Mutations in a minibinder against the glycyl-tRNA synthetase alpha subunit

The target was the alpha subunit of glycyl-tRNA synthetase from Gammaproteobacteria.

Target sequence: MALTDNPEVNALIDRLCAEGCTVVQEYILALESGTEHPAYAHLDTAGRRLLLAELRAIMAVYESQG

Starting binder: SVEEELREVLRELAKEAEAHGIEEAREFAKFAGKLIELFFEEAGLSEEQKRRALREIRRELKKAAESLPGKPTEMSMIRQIRKVVVRTIRRILQ

A model of the two together, with the target as the first chain:
């Protein structure tokens, strides 16, 4: 999976990951459902797709532990 | 050897996970190692490229651990591992 070079998307990913797995999962669900959220309100469609892709990749690793 | 270099990376990952309170730090590190190997196979790295990549990954993870704020979560550690591994492979292949 390739990483984005978009600094706004990267910073948001880092902040959400610092919140923990429950928060990351909540954002994945919101993005998948098209729910608007203040944290990513400033991102266009492409930015939101990059955000979702990375959060999914991280969560997949987390869920595969054990 | 690749095995020796990977073992050093896994030891460092387990140490960092344990230091930050991550439950089952050794299992976390083992799984991260499997991911590193998958990235290497997907990228088609030679044995020499794998050794170089592992040395660079180890160095970069040490730097990242020293600069992490507060108490990182498992999510933050997974995020850092992904960033370091992908960036390292890109440098080796470019």
């Amino acid at each position: 999976m390739a990483l984005t070079d978009n600094p706004e998307v990267n910073a948001l990913i880092d902040r959400l990951c610092a919140e923990g797995c429950t928060v990351v999962q909540e954002y994945i669900l919101a993005l998948e459902s098209g729910t608007e959220h203040p944290a990513y309100a400033h991102l266009d469609t492409a930015g939101r797709r990059l955000l979702l892709a990375e959060l999914r990749a991280i969560m997949a690793v987390y869920e595969s532990q054990g | 050897s690749v095995e020796e270099e990977l073992r050093e990376v896994l030891r460092e990952l387990a140490k960092e996970a344990e230091a930050h309170g991550i439950e089952e730090a050794r299992e976390f590190a083992k799984f991260a190692g499997k991911l590193i190997e998958l990235f290497f196979e997907e990228a088609g790295l030679s044995e020499e490229q794998k050794r170089r990549a592992l040395r660079e990954i180890r160095r970069e993870l040490k730097k990242a651990a020293e600069s992490l704020p507060g108490k990182p979560t498992e999510m933050s550690m997974i995020r850092q591992i992904r960033k370091v591994v992908v960036r390292t492979i890109r440098r080796i292949l470019q």

All structures and binding outcomes here were predicted by computation, and none was measured in an assay.

Round 1 made R79M/R87K in helix 4 of the starting binder, the first parent. Arg79 formed salt bridges with target Asp14 and Glu54, hydrogen-bonded to Asn10 and lay against Ile13, Cys17 and Ile58; Arg87 had no lasting contact. The variant ranked far lower and could not be placed reliably on the target. Methionine probably could not replace arginine's polar bonds.

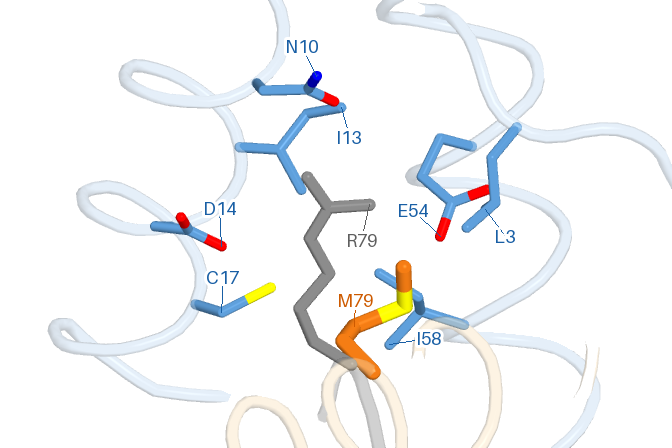
R79M overlaid on the parent's pose, with the old side chain gray, the new one orange and target residues, including Asn10, Asp14 and Glu54, blue. Only one of the repeated predictions is pictured each time, with dashes for its possible hydrogen bonds; the description keeps to bonds found in a majority of the models.

Round 2 changed the same arginine alone, with R79Q. This was a far poorer predicted binder, again with no dependable pose. Glutamine can hydrogen-bond, but was probably too small to fill the site and had no charge to compensate.

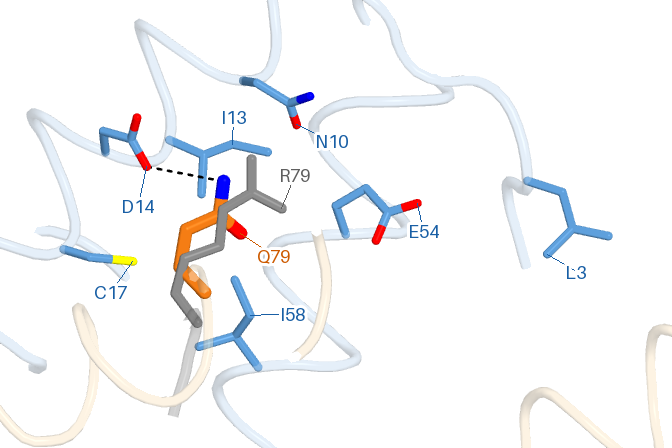
R79Q near target Asn10, Asp14 and Glu54.

Round 3 tried F31I/M75A/S76A/R87N. Phe31, in helix 2, touched target Val61, Ser64 and Gln65. In helix 4, Met75 sat among target Cys17, Gly20, Cys21, Val24, Ile58 and Tyr62, Ser76 bonded to the Cys17 and Ala18 backbone, and Arg87 was free. The rank hardly moved, and the parent stayed. Ile31 kept the old contacts, both alanines touched only Cys17, and Asn87 grazed target Leu3. Either the lost contacts mattered little or another mutation offset them.

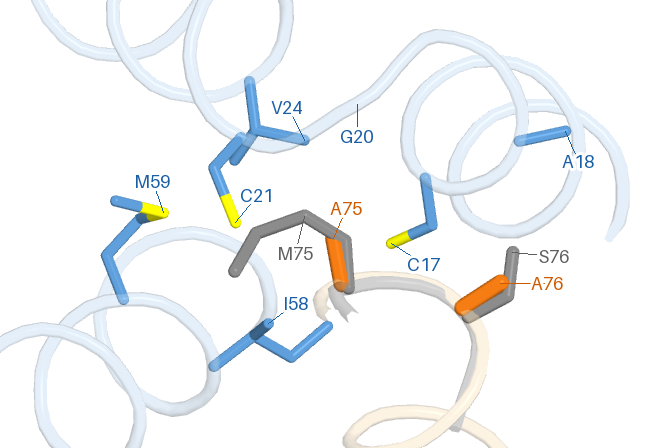
M75A/S76A near target Cys17, Ala18 and Cys21.

Round 4 introduced F28S/L35Y/M75L/R79I. In helix 2, Phe28 met target Gln65 and Leu35 met Val61, while Met75 and Arg79 both reached target Cys17 and Ile58. Predicted binding fell sharply, and no reliable complex emerged. Losing Arg79's polar bonds was a plausible cause, though not isolated here.

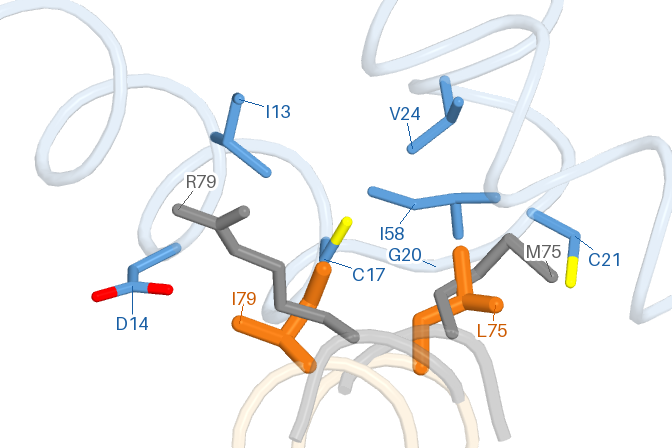
M75L/R79I near target Asp14, Cys17 and Ile58.

Round 5 made F39L/T73R/S76N/I78L. Phe39 in helix 2 grazed target Met1, loop residue Thr73 and Ser76 bonded to the target's Cys17 backbone, and Ile78 in helix 4 rested on target Ile58, Val61 and Tyr62. The variant ranked about level and was not kept. Arg73 and Asn76 bonded to the target backbone at Ala18 and Asp14 respectively, Leu39 met Met1, and Leu78 retained only Tyr62. Gains and losses may have cancelled.

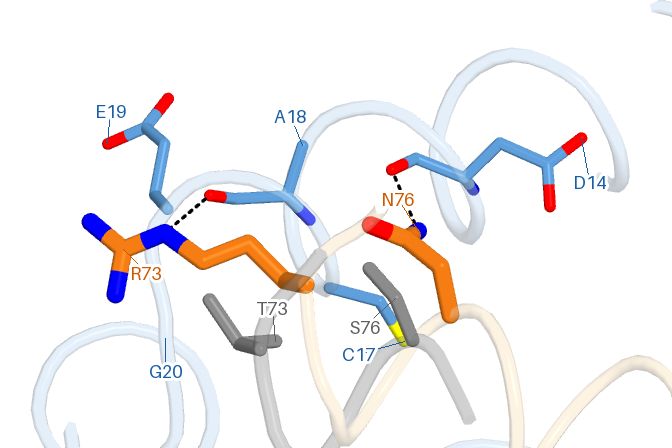
T73R/S76N near target Asp14, Cys17 and Ala18.

Round 6 combined F31I/G70P. Phe31 lay against target Val61, Ser64 and Gln65, and loop residue Gly70 had no steady partner. The result was a better predicted binder and became the parent. Ile31 kept Val61 and Gln65, Pro70 stayed off the target, and binder Phe28 lost Gln65. The contacts did not explain the gain; proline may have stiffened the loop, but neither mutation was tested alone.

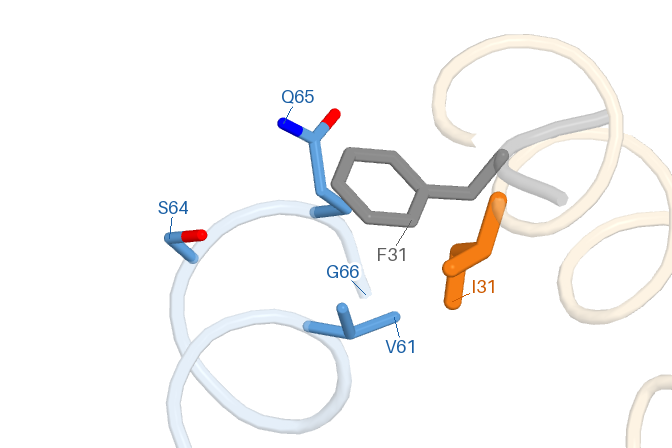
F31I near target Val61, Ser64 and Gln65.

Round 7 tried E42L/E74F. Glu42 in helix 2 brushed target Met1, and Glu74 in helix 4 leaned on target Tyr62. By the model, the variant was far less likely to bind, and its placement was uncertain. A bulky ring may fit poorly beside Tyr62, although Leu42 could also have contributed.

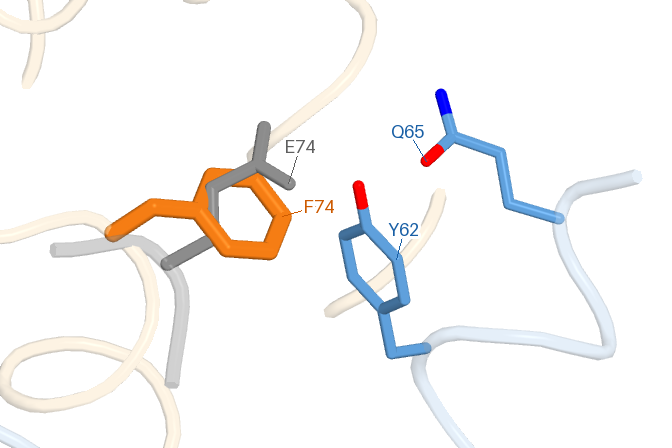
E74F near target Tyr62 and Gln65.

Round 8 made H20L/I31A/F39L/R51E. Ile31 touched target Val61 and Gln65, and Phe39 touched Met1; His20 in helix 1 and Arg51 in helix 3 had no stable contacts. The variant ranked lower. Leu39 kept Met1, but Ala31 scarcely reached Val61 and binder Ile78 lost target Ile58. Thinner hydrophobic packing may have been responsible.

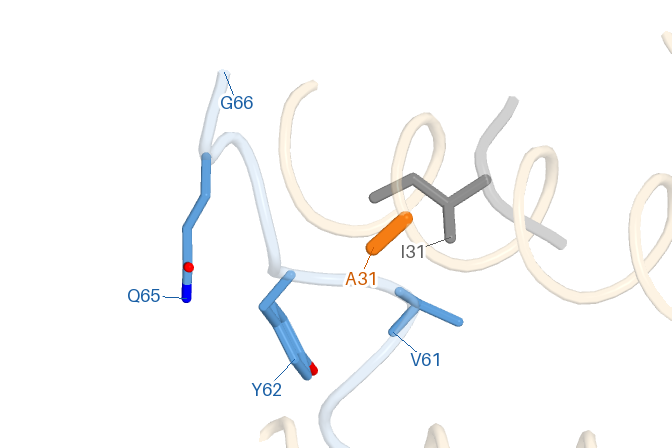
I31A near target Val61 and Gln65.

Round 9 introduced L35R/S76D/I78V/V86S. Leu35 and Ile78 shared target Val61, Ser76 bonded to the target backbone, and Val86 in helix 4 covered target Met1 and Leu3. The set was expected to hurt greatly. Arg35 still reached Val61, but Asp76 lost the bond to target Cys17, Val78 lost Tyr62, and binder positions 39, 86 and 89 all lost Met1. Smaller or more polar side chains probably suited these hydrophobic surfaces poorly.

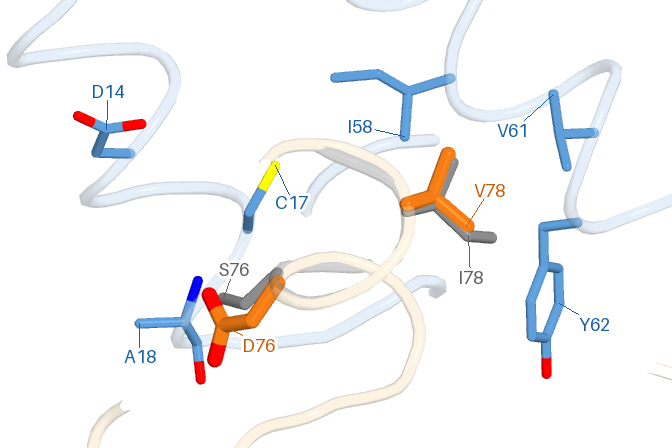
S76D/I78V near target Cys17, Ala18, Val61 and Tyr62.

Round 10 tried I31M/R82L. Ile31 touched target Val61 and Gln65, while Arg82 in helix 4 paired with target Glu54 and lay on Ile58. Predicted binding was essentially unchanged, so the parent stayed. Met31 kept the same partners, and Leu82 met target Met1 and Ile58, packing that may have made up for the salt bridge.

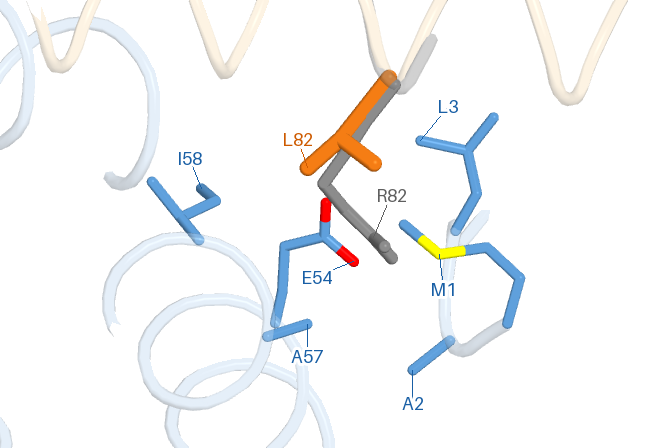
R82L near target Met1, Glu54 and Ile58.

Round 11 made L38I, at a helix 2 position with no lasting target contact. It ranked higher and was carried forward. Ile38 also stayed off the target, and binder Ser76 lost its bond to target Cys17. The contacts offered no explanation, though the branched side chain may have adjusted packing within the binder.

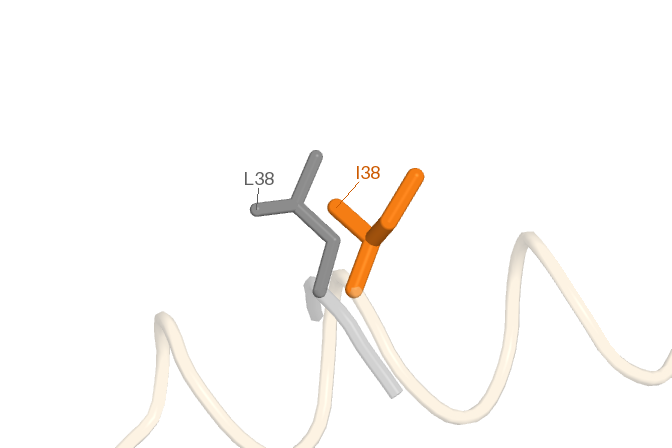
L38I, with no target residue near enough to draw.

Round 12 reversed a charge in helix 4 with R90E. Arg90 had rested on target Leu3 and bonded to its backbone. The variant ranked about the same and was set aside. Glu90 only skimmed target Met1, Ala2 and Leu3, and binder Lys83 lost its salt bridge to target Asp14, suggesting that both interactions were dispensable.

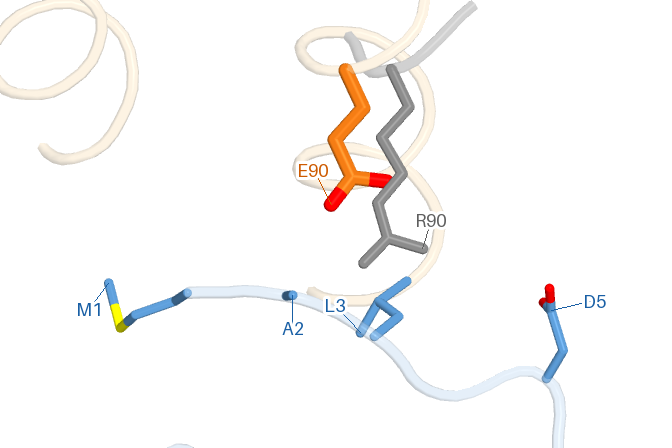
R90E near target Met1, Ala2 and Leu3.

Round 13 tested R82H. In this parent, Arg82 paired with target Glu54 and bonded to the Ala2 backbone. The mutation was predicted to diminish binding severely. His82 kept the backbone bond but lost Glu54, and binder Ile78 came away from target Ile58, Val61 and Tyr62. Histidine seemingly supplied neither arginine's charge nor leucine's packing.

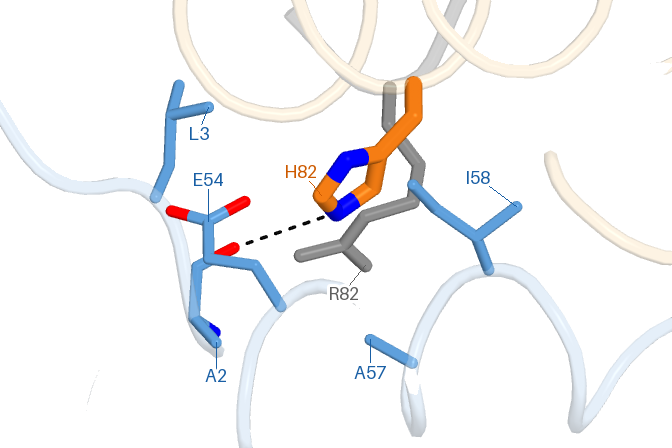
R82H near target Ala2, Glu54 and Ile58.

Round 14 made E27A/I31S/R79Y/R90K. Glu27 in helix 2 and Ile31 contacted target Gln65, Arg79 bridged target Asp14 and Glu54, and Arg90 held Leu3. The variant was about as likely to bind as the parent, by the model, and was not adopted. Contacts at binder positions 27, 31 and 90 faded, but Tyr79 hydrogen-bonded to target Asn10 and lay against Ile13, Asp14 and Ile58. A large side chain with a polar tip could apparently stand in for arginine here.

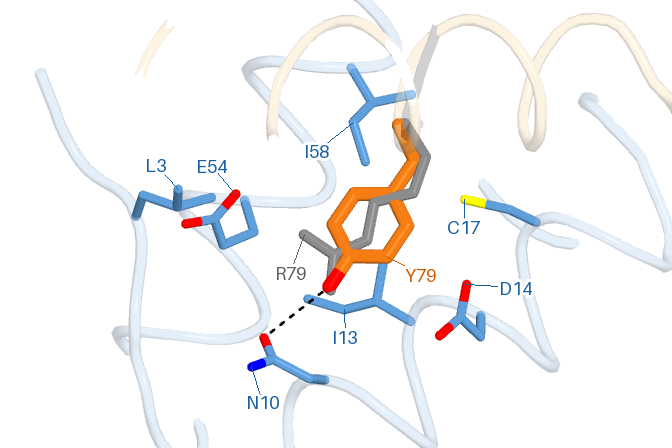
R79Y near target Asn10, Ile13, Asp14 and Ile58.

Round 15 tried I78F/K83L in helix 4. Ile78 sat on target Ile58, Val61 and Tyr62, and Lys83 touched target Leu3 and paired with Asp14. This was a much poorer predicted binder. Phe78 lost Ile58, Leu83 kept only Leu3, and binder Arg79 lost target Cys17. The ring may have pushed the helix out of place, though its effect was not separated from the lost charge.

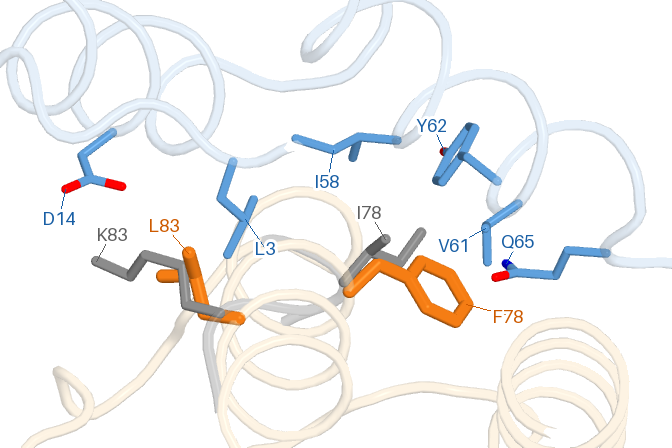
I78F/K83L near target Leu3, Asp14, Ile58 and Tyr62.

Round 16 introduced E74Y/M75V/S76G/R82N. Glu74 touched target Tyr62, Met75 reached in to Val24, Ser76 bonded to Ala18, and Arg82 held Ala2 and Glu54. The variant ranked far lower. Tyr74 gained a bond to target Gln65, but Val75 fell short of Val24, Gly76 and Asn82 made only glancing contacts, and binder Ile78 lost target Ile58. The shorter side chains probably loosened helix 4's fit.

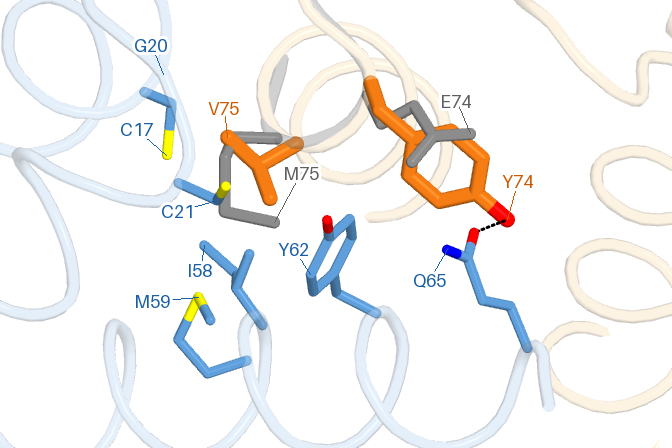
E74Y/M75V near target Cys17, Tyr62 and Gln65.

Round 17 made L35H/F39I/A43M/S76P. In helix 2, Leu35 touched target Val61, Phe39 touched Met1 and Ala43 grazed it; Ser76 bonded to target Ala18. The combination was expected to hurt. His35 reached target Ile58 and Val61, and Met43 replaced position 39 against Met1. Pro76 lay on target Cys17 and Ala18 without bonding, and binder Thr73 lost its contacts, so proline may have displaced the adjoining loop.

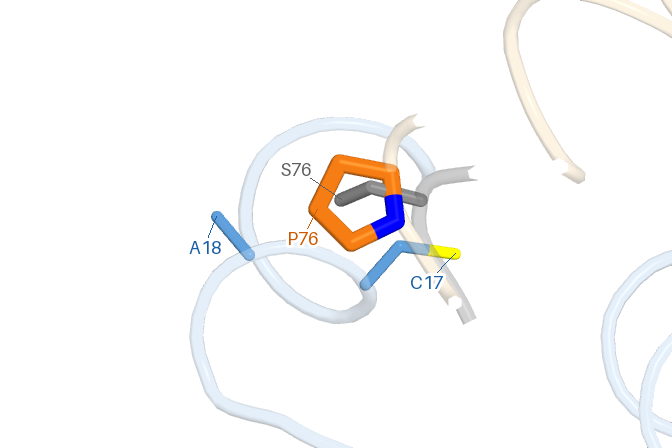
S76P near target Cys17 and Ala18.

Round 18 tried R26E/E41K/A65I/E74D. Glu74 touched target Tyr62, whereas Arg26 and Glu41 in helix 2 and Ala65 in helix 3 had no steady partners. The set was predicted to boost binding and became the parent. Asp74 kept Tyr62, binder Ser76 regained its bond to target Cys17, and binder Gln80 bonded to target Asp14 as Lys83 let go. Helix 4 may have settled differently, but no single mutation could be credited.

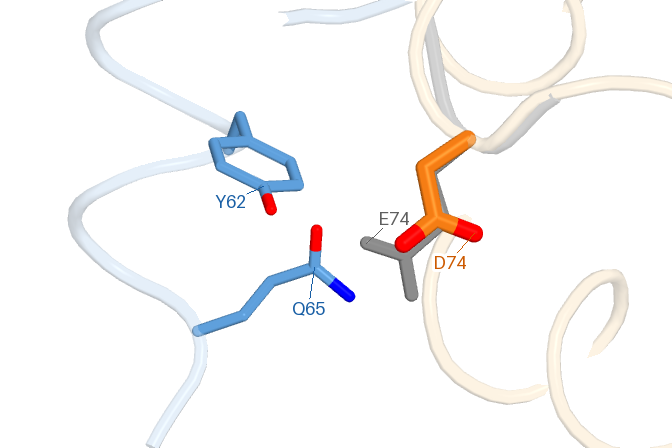
E74D near target Tyr62 and Gln65.

Round 19 made D74G/R79E/R82G/V86Y. Asp74 touched target Tyr62, both arginines paired with target Glu54, and Val86 covered Met1 and Leu3. The variant ranked far lower, with no trustworthy pose. Glu79 would likely repel target Asp14 and Glu54, and the glycines could have weakened helix 4.

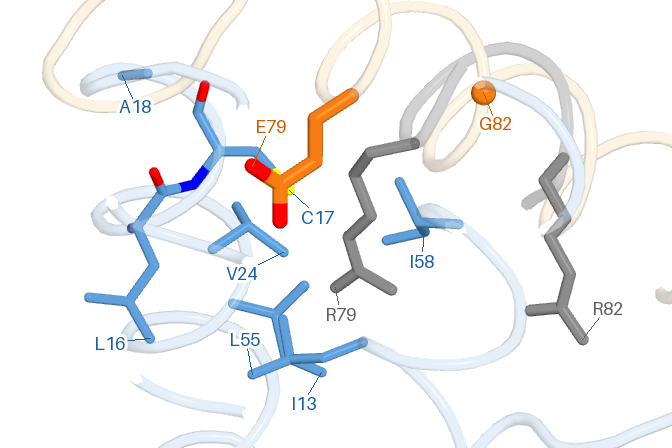
R79E/R82G overlaid on the parent's pose, near target Ile13, Cys17 and Ile58.

The best design came from round 18 and carried R26E/F31I/L38I/E41K/A65I/G70P/E74D. It was a far better predicted binder than the start, with a confidently modelled interface.

Final binder: SVEEELREVLRELAKEAEAHGIEEAEEFAKIAGKLIEIFFKEAGLSEEQKRRALREIRRELKKAIESLPPKPTDMSMIRQIRKVVVRTIRRILQ

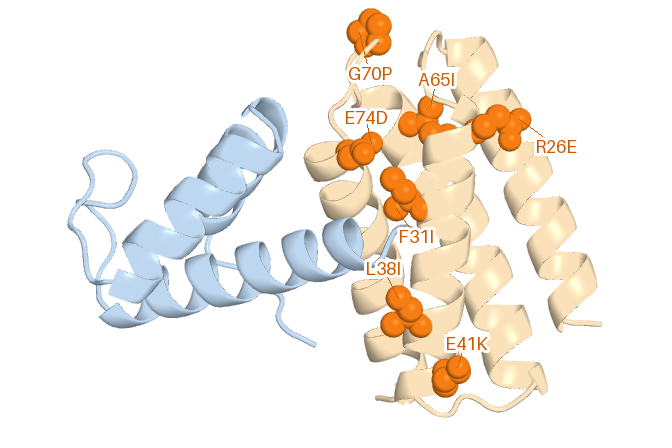
The final complex, with the target pale blue, the binder pale orange and side chains that differ from the start as orange spheres.

The predictions favored an interface carried by binder helix 4. Position 79 suited a large side chain able to pack on target Ile13 and Ile58 and hydrogen-bond to Asn10: arginine, which also paired with Asp14 and Glu54, or tyrosine in one combination. Position 82 suited arginine beside target Glu54, with leucine tolerated in one pairing. Isoleucine at 78 gave the fullest coverage of target Ile58, Val61 and Tyr62. Binder Thr73, Met75 and Ser76 engaged the region around target Cys17 but tolerated some substitution, while hydrophobic Leu35, Phe39 and Val86 covered target Val61, Met1 and Leu3.

The predictions disfavored glutamine at binder position 79 and histidine at 82. On the less direct evidence of combined mutations, they also disfavored purely hydrophobic or acidic residues at 79, aromatic rings at 74 or 78, glycine or proline in helix 4, and polar replacements at 35 and 86. They favored keeping the central contacts intact and making changes at the rim of the interface or away from it.